Researcher: The target is bacterial holo-[acyl-carrier-protein] synthase: MVCGIGTDVVEILRIKKSCLRFGRRFLERVFTPNEIKYCQGKKRSYEHLAARFAAKEAVLKAFGVGWPIISLKNIEIVNDPITGSPEIQLYGRAKYVADSIQAHTIFITLSHSEHFATAFAVATKKVGY

The starting design is an 83-residue minibinder: MRKLTKKQLKLMEKYKKEVEKINNQPEVIAQGEAMDKVEAKGNVTEEDVDNVLKQFPFVNGKIMKEFKKLFKKFEKELKKLNS

Computed backbone of the complex, before any changes:
């Protein structure tokens, strides 16, 4: 049963501008070390970073909260090493909030062009057995 | 265990295609091409990015509104499929 829905769109050039202006501080404030390593290994690193930023915002919206209550680093996009499929891993306050709304599974869909990155997040409750 | 239903999955795929249509609009492509030209010169700066953004300010506003309308429709339709 769906218990939360979030969507977001991010202009990729604004992510690039933040990286150019603030450098490593911006990356480390928003992204986990694993996300930075994964995205910097890609030819179009800013597109991948922007998609993860949009995903984090979409998940926050699905929980019905925003920063500063939950740090964006508490929501990590992890790619399956075999399939490449993105999955959400929650830490800290994000995990706590997900548990409080009984969100068992978060489905995420990412899409991007050269300029816009989008994400859909759907949180679902565990059905009792 | 519990997964999205077939109807919910089809709805997500429908809206992914609608996102692609917005991303393929000529003005969105033109902005991307403008940034490609800047990147081809090398040593991209914050000012270079600002200049591209300034060239397409009404495109960003229009396109962002289209995404937001699409997302509101998606959320409404997905909630109707919730059991």

How does it sit?

Modeller: Its first and third helices cover target strands bearing Ile5, Val9, Phe107, Phe116, Phe120 and Val122. Binder Glu39 and Asp50 form salt bridges with Lys16 and Lys17 on a target helix. All structures and binding outcomes here are computed, not measured.

Researcher: Binder Ser83, the last residue, has no lasting target contact. Would serine 83 to lysine mature affinity?

Modeller: No, predicted affinity stays flat. Lysine finds no partner either, so the start remains the working design.

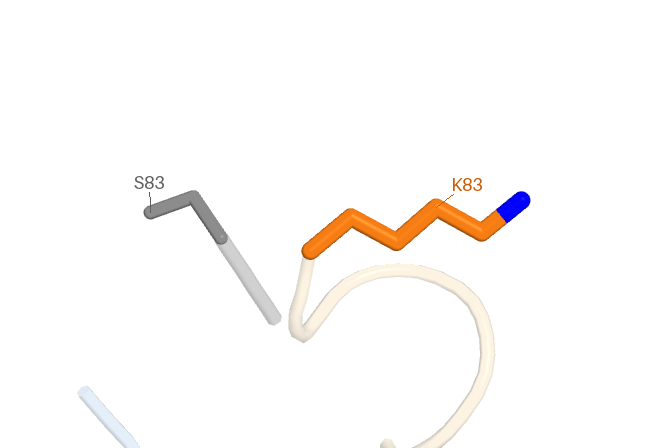
Serine 83 to lysine, with no target residue near enough to draw; close-ups show old side chains gray, new ones orange and target residues blue. In every panel, a dashed line is a polar contact in that particular model; the discussion ignores those that don't recur across predictions.

Researcher: In helix 3, binder Ile63 touches target Phe116, and binder Leu78 touches target Ile5 and Val122. What is expected from isoleucine 63 to phenylalanine with leucine 78 to tyrosine?

Modeller: Probably diminished binding. Both rings keep those partners, but binder Met12, Val19 and Phe74 lose contacts, suggesting that the bulk disturbs nearby packing.

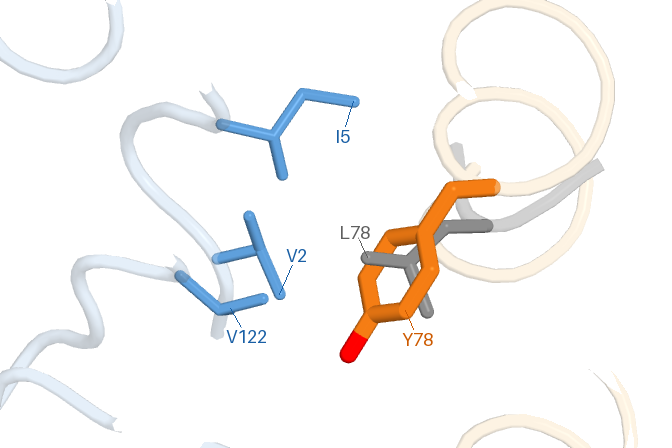
Leucine 78 to tyrosine, beside target Val2, Ile5 and Val122.

Researcher: Binder Phe67 rests on target Val9, Phe116 and Thr118; binder Glu75 touches target Ile5 and hydrogen-bonds to Thr7. Should phenylalanine 67 to proline with glutamate 75 to alanine bind worse?

Modeller: Yes, it is predicted to. Proline keeps only Val9 and alanine only Ile5. Proline may also strain helix 3, though neither edit is isolated.

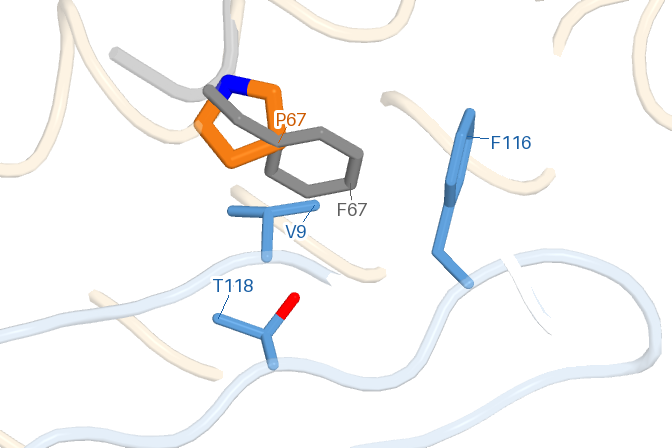
Phenylalanine 67 to proline, beside target Val9, Phe116 and Thr118.

Researcher: In helix 1, binder Val19 meets target Thr118 and Phe120. What happens with valine 19 to alanine?

Modeller: Predicted binding increases greatly. Alanine keeps both partners, while binder Met12 gains target Thr109 and Phe120. The smaller side chain may let the helix settle against the strands. This becomes the working design.

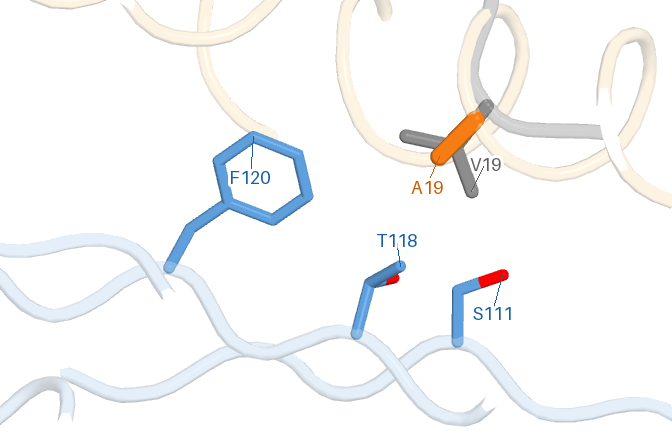
Valine 19 to alanine, beside target Ser111, Thr118 and Phe120.

Researcher: Binder Asn60, in helix 3, now lacks a stable target contact. Would asparagine 60 to isoleucine mature affinity?

Modeller: No, it sharply erodes modelled affinity. Isoleucine reaches target Glu11, but binder Ala19, Asn23 and Val52 lose contacts, perhaps because the whole binder shifts.

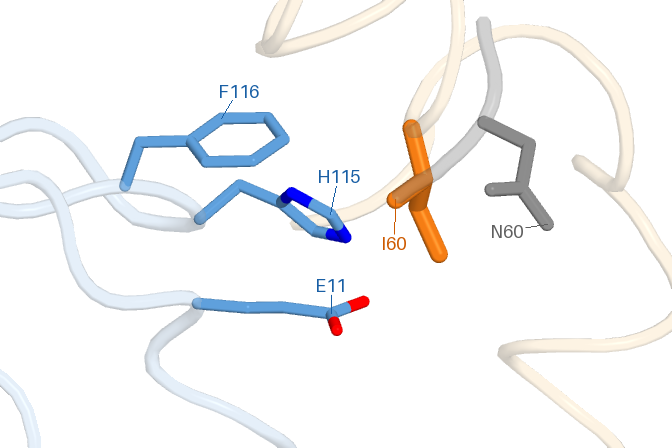
Asparagine 60 to isoleucine, with the old binder overlaid on the new pose, beside target Glu11, His115 and Phe116.

Researcher: In helix 2, binder Gly32 grazes target His115, and binder Asp36 lies near the similarly charged target Glu114. What is expected from glycine 32 to methionine with aspartate 36 to serine?

Modeller: Weaker predicted binding. Methionine leans on His115 and the like-charge pairing disappears, so the contacts do not explain the loss.

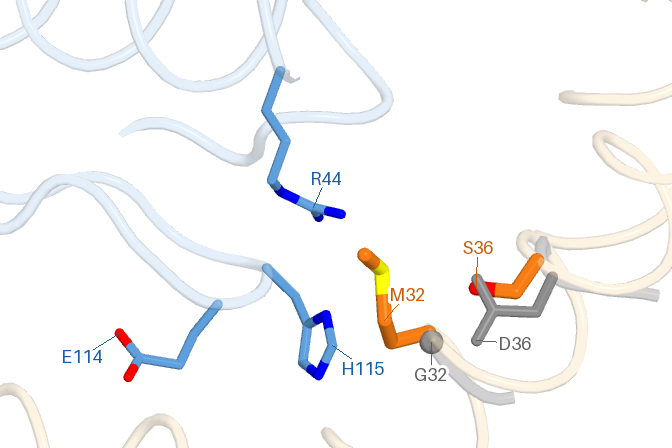
Glycine 32 to methionine and aspartate 36 to serine, beside target Arg44, Glu114 and His115.

Researcher: Binder Phe74 covers target Ile5, Thr7 and Phe120, and binder Glu75 also meets Ile5. Should phenylalanine 74 to leucine with glutamate 75 to glutamine bind worse?

Modeller: Yes, far worse in the prediction. Glutamine keeps Ile5, but leucine retains only Phe120, possibly lacking the ring's reach across the strands.

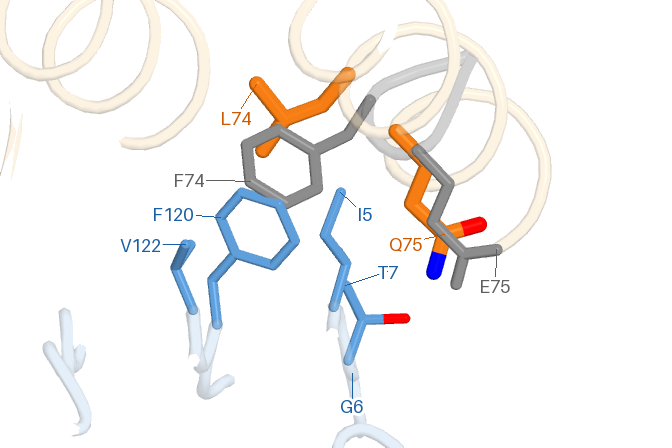
Phenylalanine 74 to leucine and glutamate 75 to glutamine, beside target Ile5, Thr7 and Phe120.

Researcher: Binder Glu39 pairs with target Lys16, and binder Leu53 touches target Glu11, Leu13 and Arg14. What happens with glutamate 39 to aspartate plus leucine 53 to phenylalanine?

Modeller: Computed binding decreases. The salt bridge survives, but Glu11 loses both its contact with position 53 and its hydrogen bond to binder Gln31. The larger ring or shorter acid may fit less well.

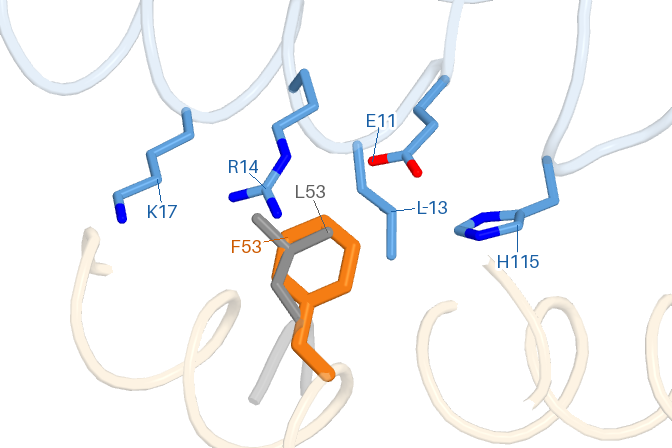
Leucine 53 to phenylalanine, beside target Glu11, Leu13 and Arg14.

Researcher: Binder Gln8 brushes target Val2; binder Gln31 hydrogen-bonds to target Glu11 and touches Leu13. Would glutamine 8 to methionine with glutamine 31 to isoleucine mature affinity?

Modeller: Yes, predicted affinity improves. Methionine reaches from helix 1 to target Phe107, Val122 and Thr124, while isoleucine meets target His115. Covering more nonpolar surface plausibly helps, though neither edit can claim the credit alone. Both join the working design.

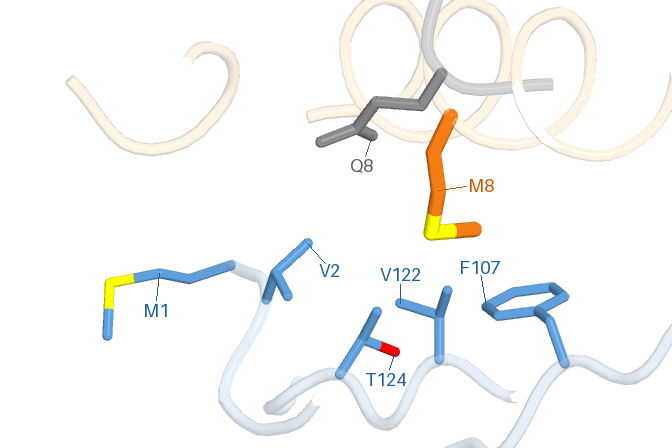
Glutamine 8 to methionine, beside target Val2, Phe107, Val122 and Thr124.

Researcher: Binder Phe71 spans target Thr7, Asp8, Val9 and Phe120; binder Phe74 now spans target Ile5, Thr7, Phe120 and Val122. What is expected from phenylalanine 71 to lysine with phenylalanine 74 to tyrosine?

Modeller: Greatly diminished predicted binding. Lysine keeps only Thr7 and approaches target Lys61, while tyrosine keeps only Phe120. Lost packing and charge repulsion probably both contribute.

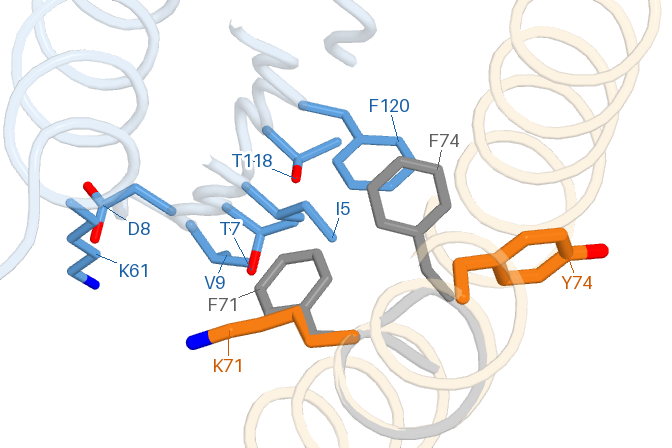
Phenylalanine 71 to lysine and phenylalanine 74 to tyrosine, beside target Thr7, Lys61 and Phe120.

Researcher: Binder Phe74 shares target Ile5 and Val122 with binder Leu78. Should phenylalanine 74 to histidine with leucine 78 to phenylalanine bind worse than the working design?

Modeller: Yes, modelled binding is much weaker. Position 78 adds target Phe120, but histidine touches nothing except that residue. A smaller, more polar ring seems ill suited to this greasy patch, and crowding at 78 may contribute.

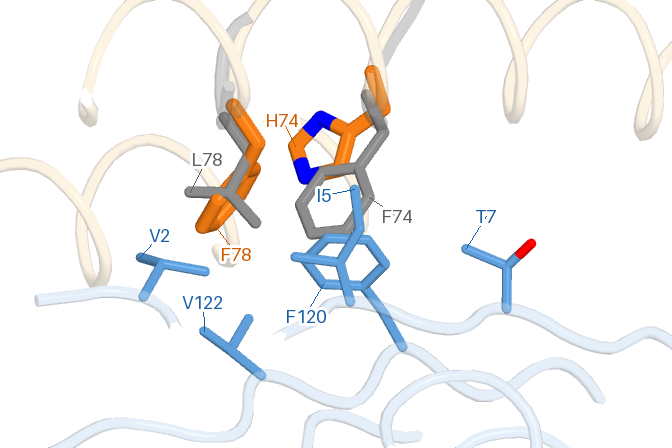
Phenylalanine 74 to histidine and leucine 78 to phenylalanine, beside target Ile5, Phe120 and Val122.

Researcher: Binder Met64 lies against target Val9 and Phe116. What happens with methionine 64 to leucine?

Modeller: Predicted binding stays put. Leucine keeps both partners, presumably because its size and hydrophobicity are similar. The working design retains methionine.

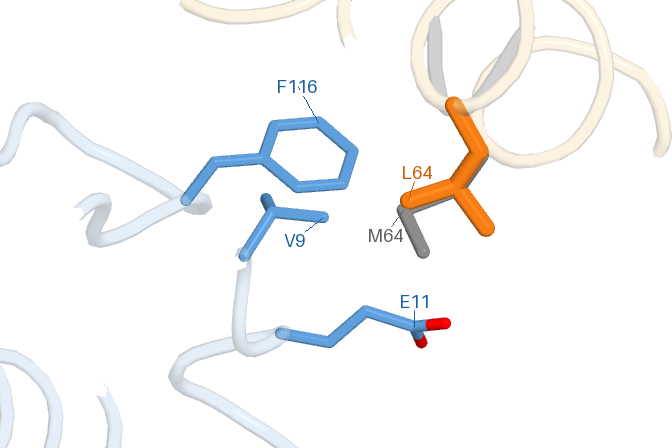
Methionine 64 to leucine, beside target Val9, Glu11 and Phe116.

Researcher: Binder Glu46, early in helix 3, touches target Arg21, and binder Glu75 touches target Ile5. Would glutamate 46 to leucine with glutamate 75 to lysine mature affinity?

Modeller: No, computed affinity is about level. Leucine adds target Lys17 and Leu20, and lysine keeps Ile5. The added packing may merely offset removing an acid near positive residues. Neither edit is kept.

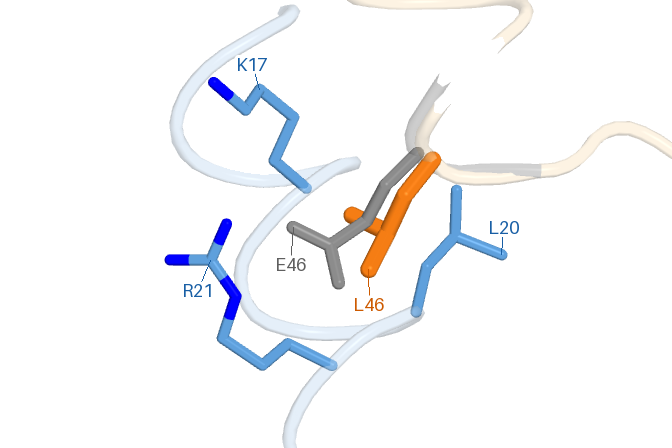
Glutamate 46 to leucine, beside target Lys17, Leu20 and Arg21.

Researcher: Binder Met8 covers target Phe107, Val122 and Thr124, while binder Glu46 meets target Arg21. What is expected from methionine 8 to glutamate with glutamate 46 to glutamine?

Modeller: Binding is expected to weaken. Glutamine keeps Arg21, but the new glutamate only skims target Val2. A charge probably suits methionine's largely nonpolar site poorly.

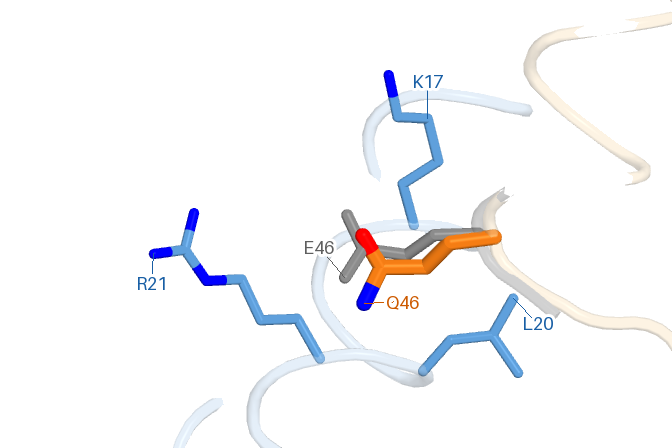
Glutamate 46 to glutamine, beside target Lys17, Leu20 and Arg21.

Researcher: Binder Phe71 still spans target Thr7, Asp8, Val9 and Phe120. Should phenylalanine 71 to glycine bind worse?

Modeller: Yes, this candidate is predicted to be weaker. Only a glancing contact with Thr7 remains. Removing the ring likely leaves a gap, and glycine may loosen the helix.

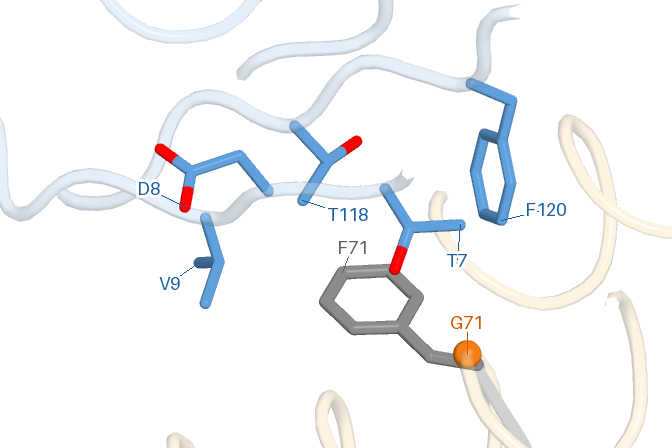
Phenylalanine 71 to glycine, beside target Thr7, Asp8, Val9 and Phe120.

Researcher: Binder Met12 nestles among target Phe107, Ile108, Thr109, Phe120 and Val122; binder Val49 touches target Leu13 and Lys17. What happens with methionine 12 to arginine plus valine 49 to arginine?

Modeller: Predicted binding falls steeply. The binder cannot be placed reliably, so its new contacts are unknown. Long, charged side chains plausibly disrupt either packing site.

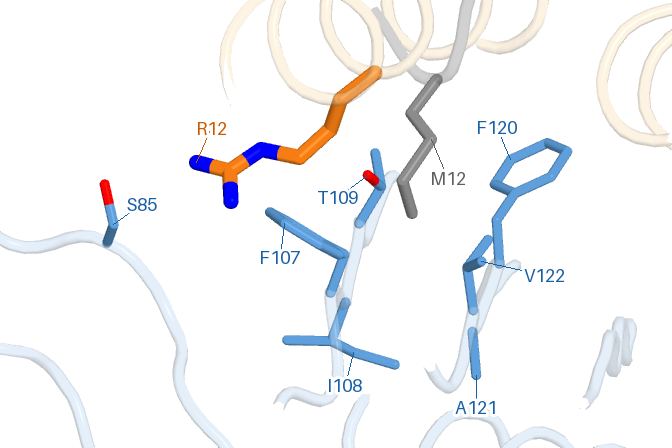
Methionine 12 to arginine, beside target Phe107, Thr109, Phe120 and Val122.

Researcher: Binder Pro57 has no consistent target partner; binder Asn60 now touches target Glu11 and hydrogen-bonds to it and His115. Would proline 57 to serine with asparagine 60 to isoleucine mature affinity?

Modeller: Yes, predicted affinity rises, and both edits are kept. Isoleucine lies against target Glu11, His115 and Phe116, while serine has no regular partner. Isoleucine alone fared much worse earlier, so context matters. Replacing proline may relax helix 3 enough to seat it, but the intervening edits at 8 and 31 could also be responsible.

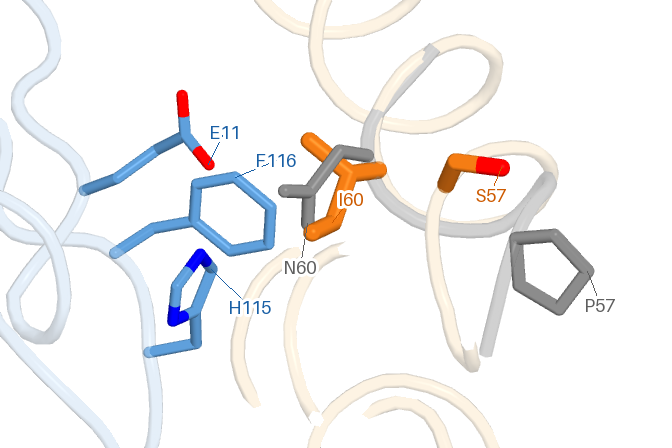
Asparagine 60 to isoleucine and proline 57 to serine, beside target Glu11, His115 and Phe116.

Researcher: Which design is best overall?

Modeller: The one carrying Met8, Ala19, Ile31, Ser57 and Ile60, with a confidently modelled interface and far better predicted binding than the start: MRKLTKKMLKLMEKYKKEAEKINNQPEVIAIGEAMDKVEAKGNVTEEDVDNVLKQFSFVIGKIMKEFKKLFKKFEKELKKLNS

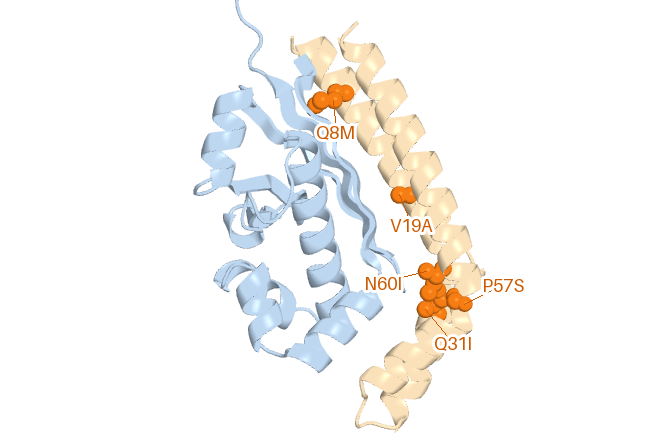
The final complex, with the target pale blue, the binder pale orange and side chains that differ from the start as orange spheres.

Researcher: What does this target want from a binder?

Modeller: The predictions favor closely fitted nonpolar coverage of its strands. On the binder, that means methionines at 8 and 12, small alanine at 19, phenylalanines at 67, 71 and 74, and methionine or leucine at 64. Isoleucines at 31 and 60 are favored only alongside their companion edits. Binder Glu39 and Asp50 complement the lysines of the target helix.

They disfavor charge at binder positions 8, 12, 49 and 71, larger rings at 53, 63 and 78, proline at 67, glycine at 71, and leucine, tyrosine or histidine at 74. Most of those warnings come from paired edits, so each position's share remains uncertain.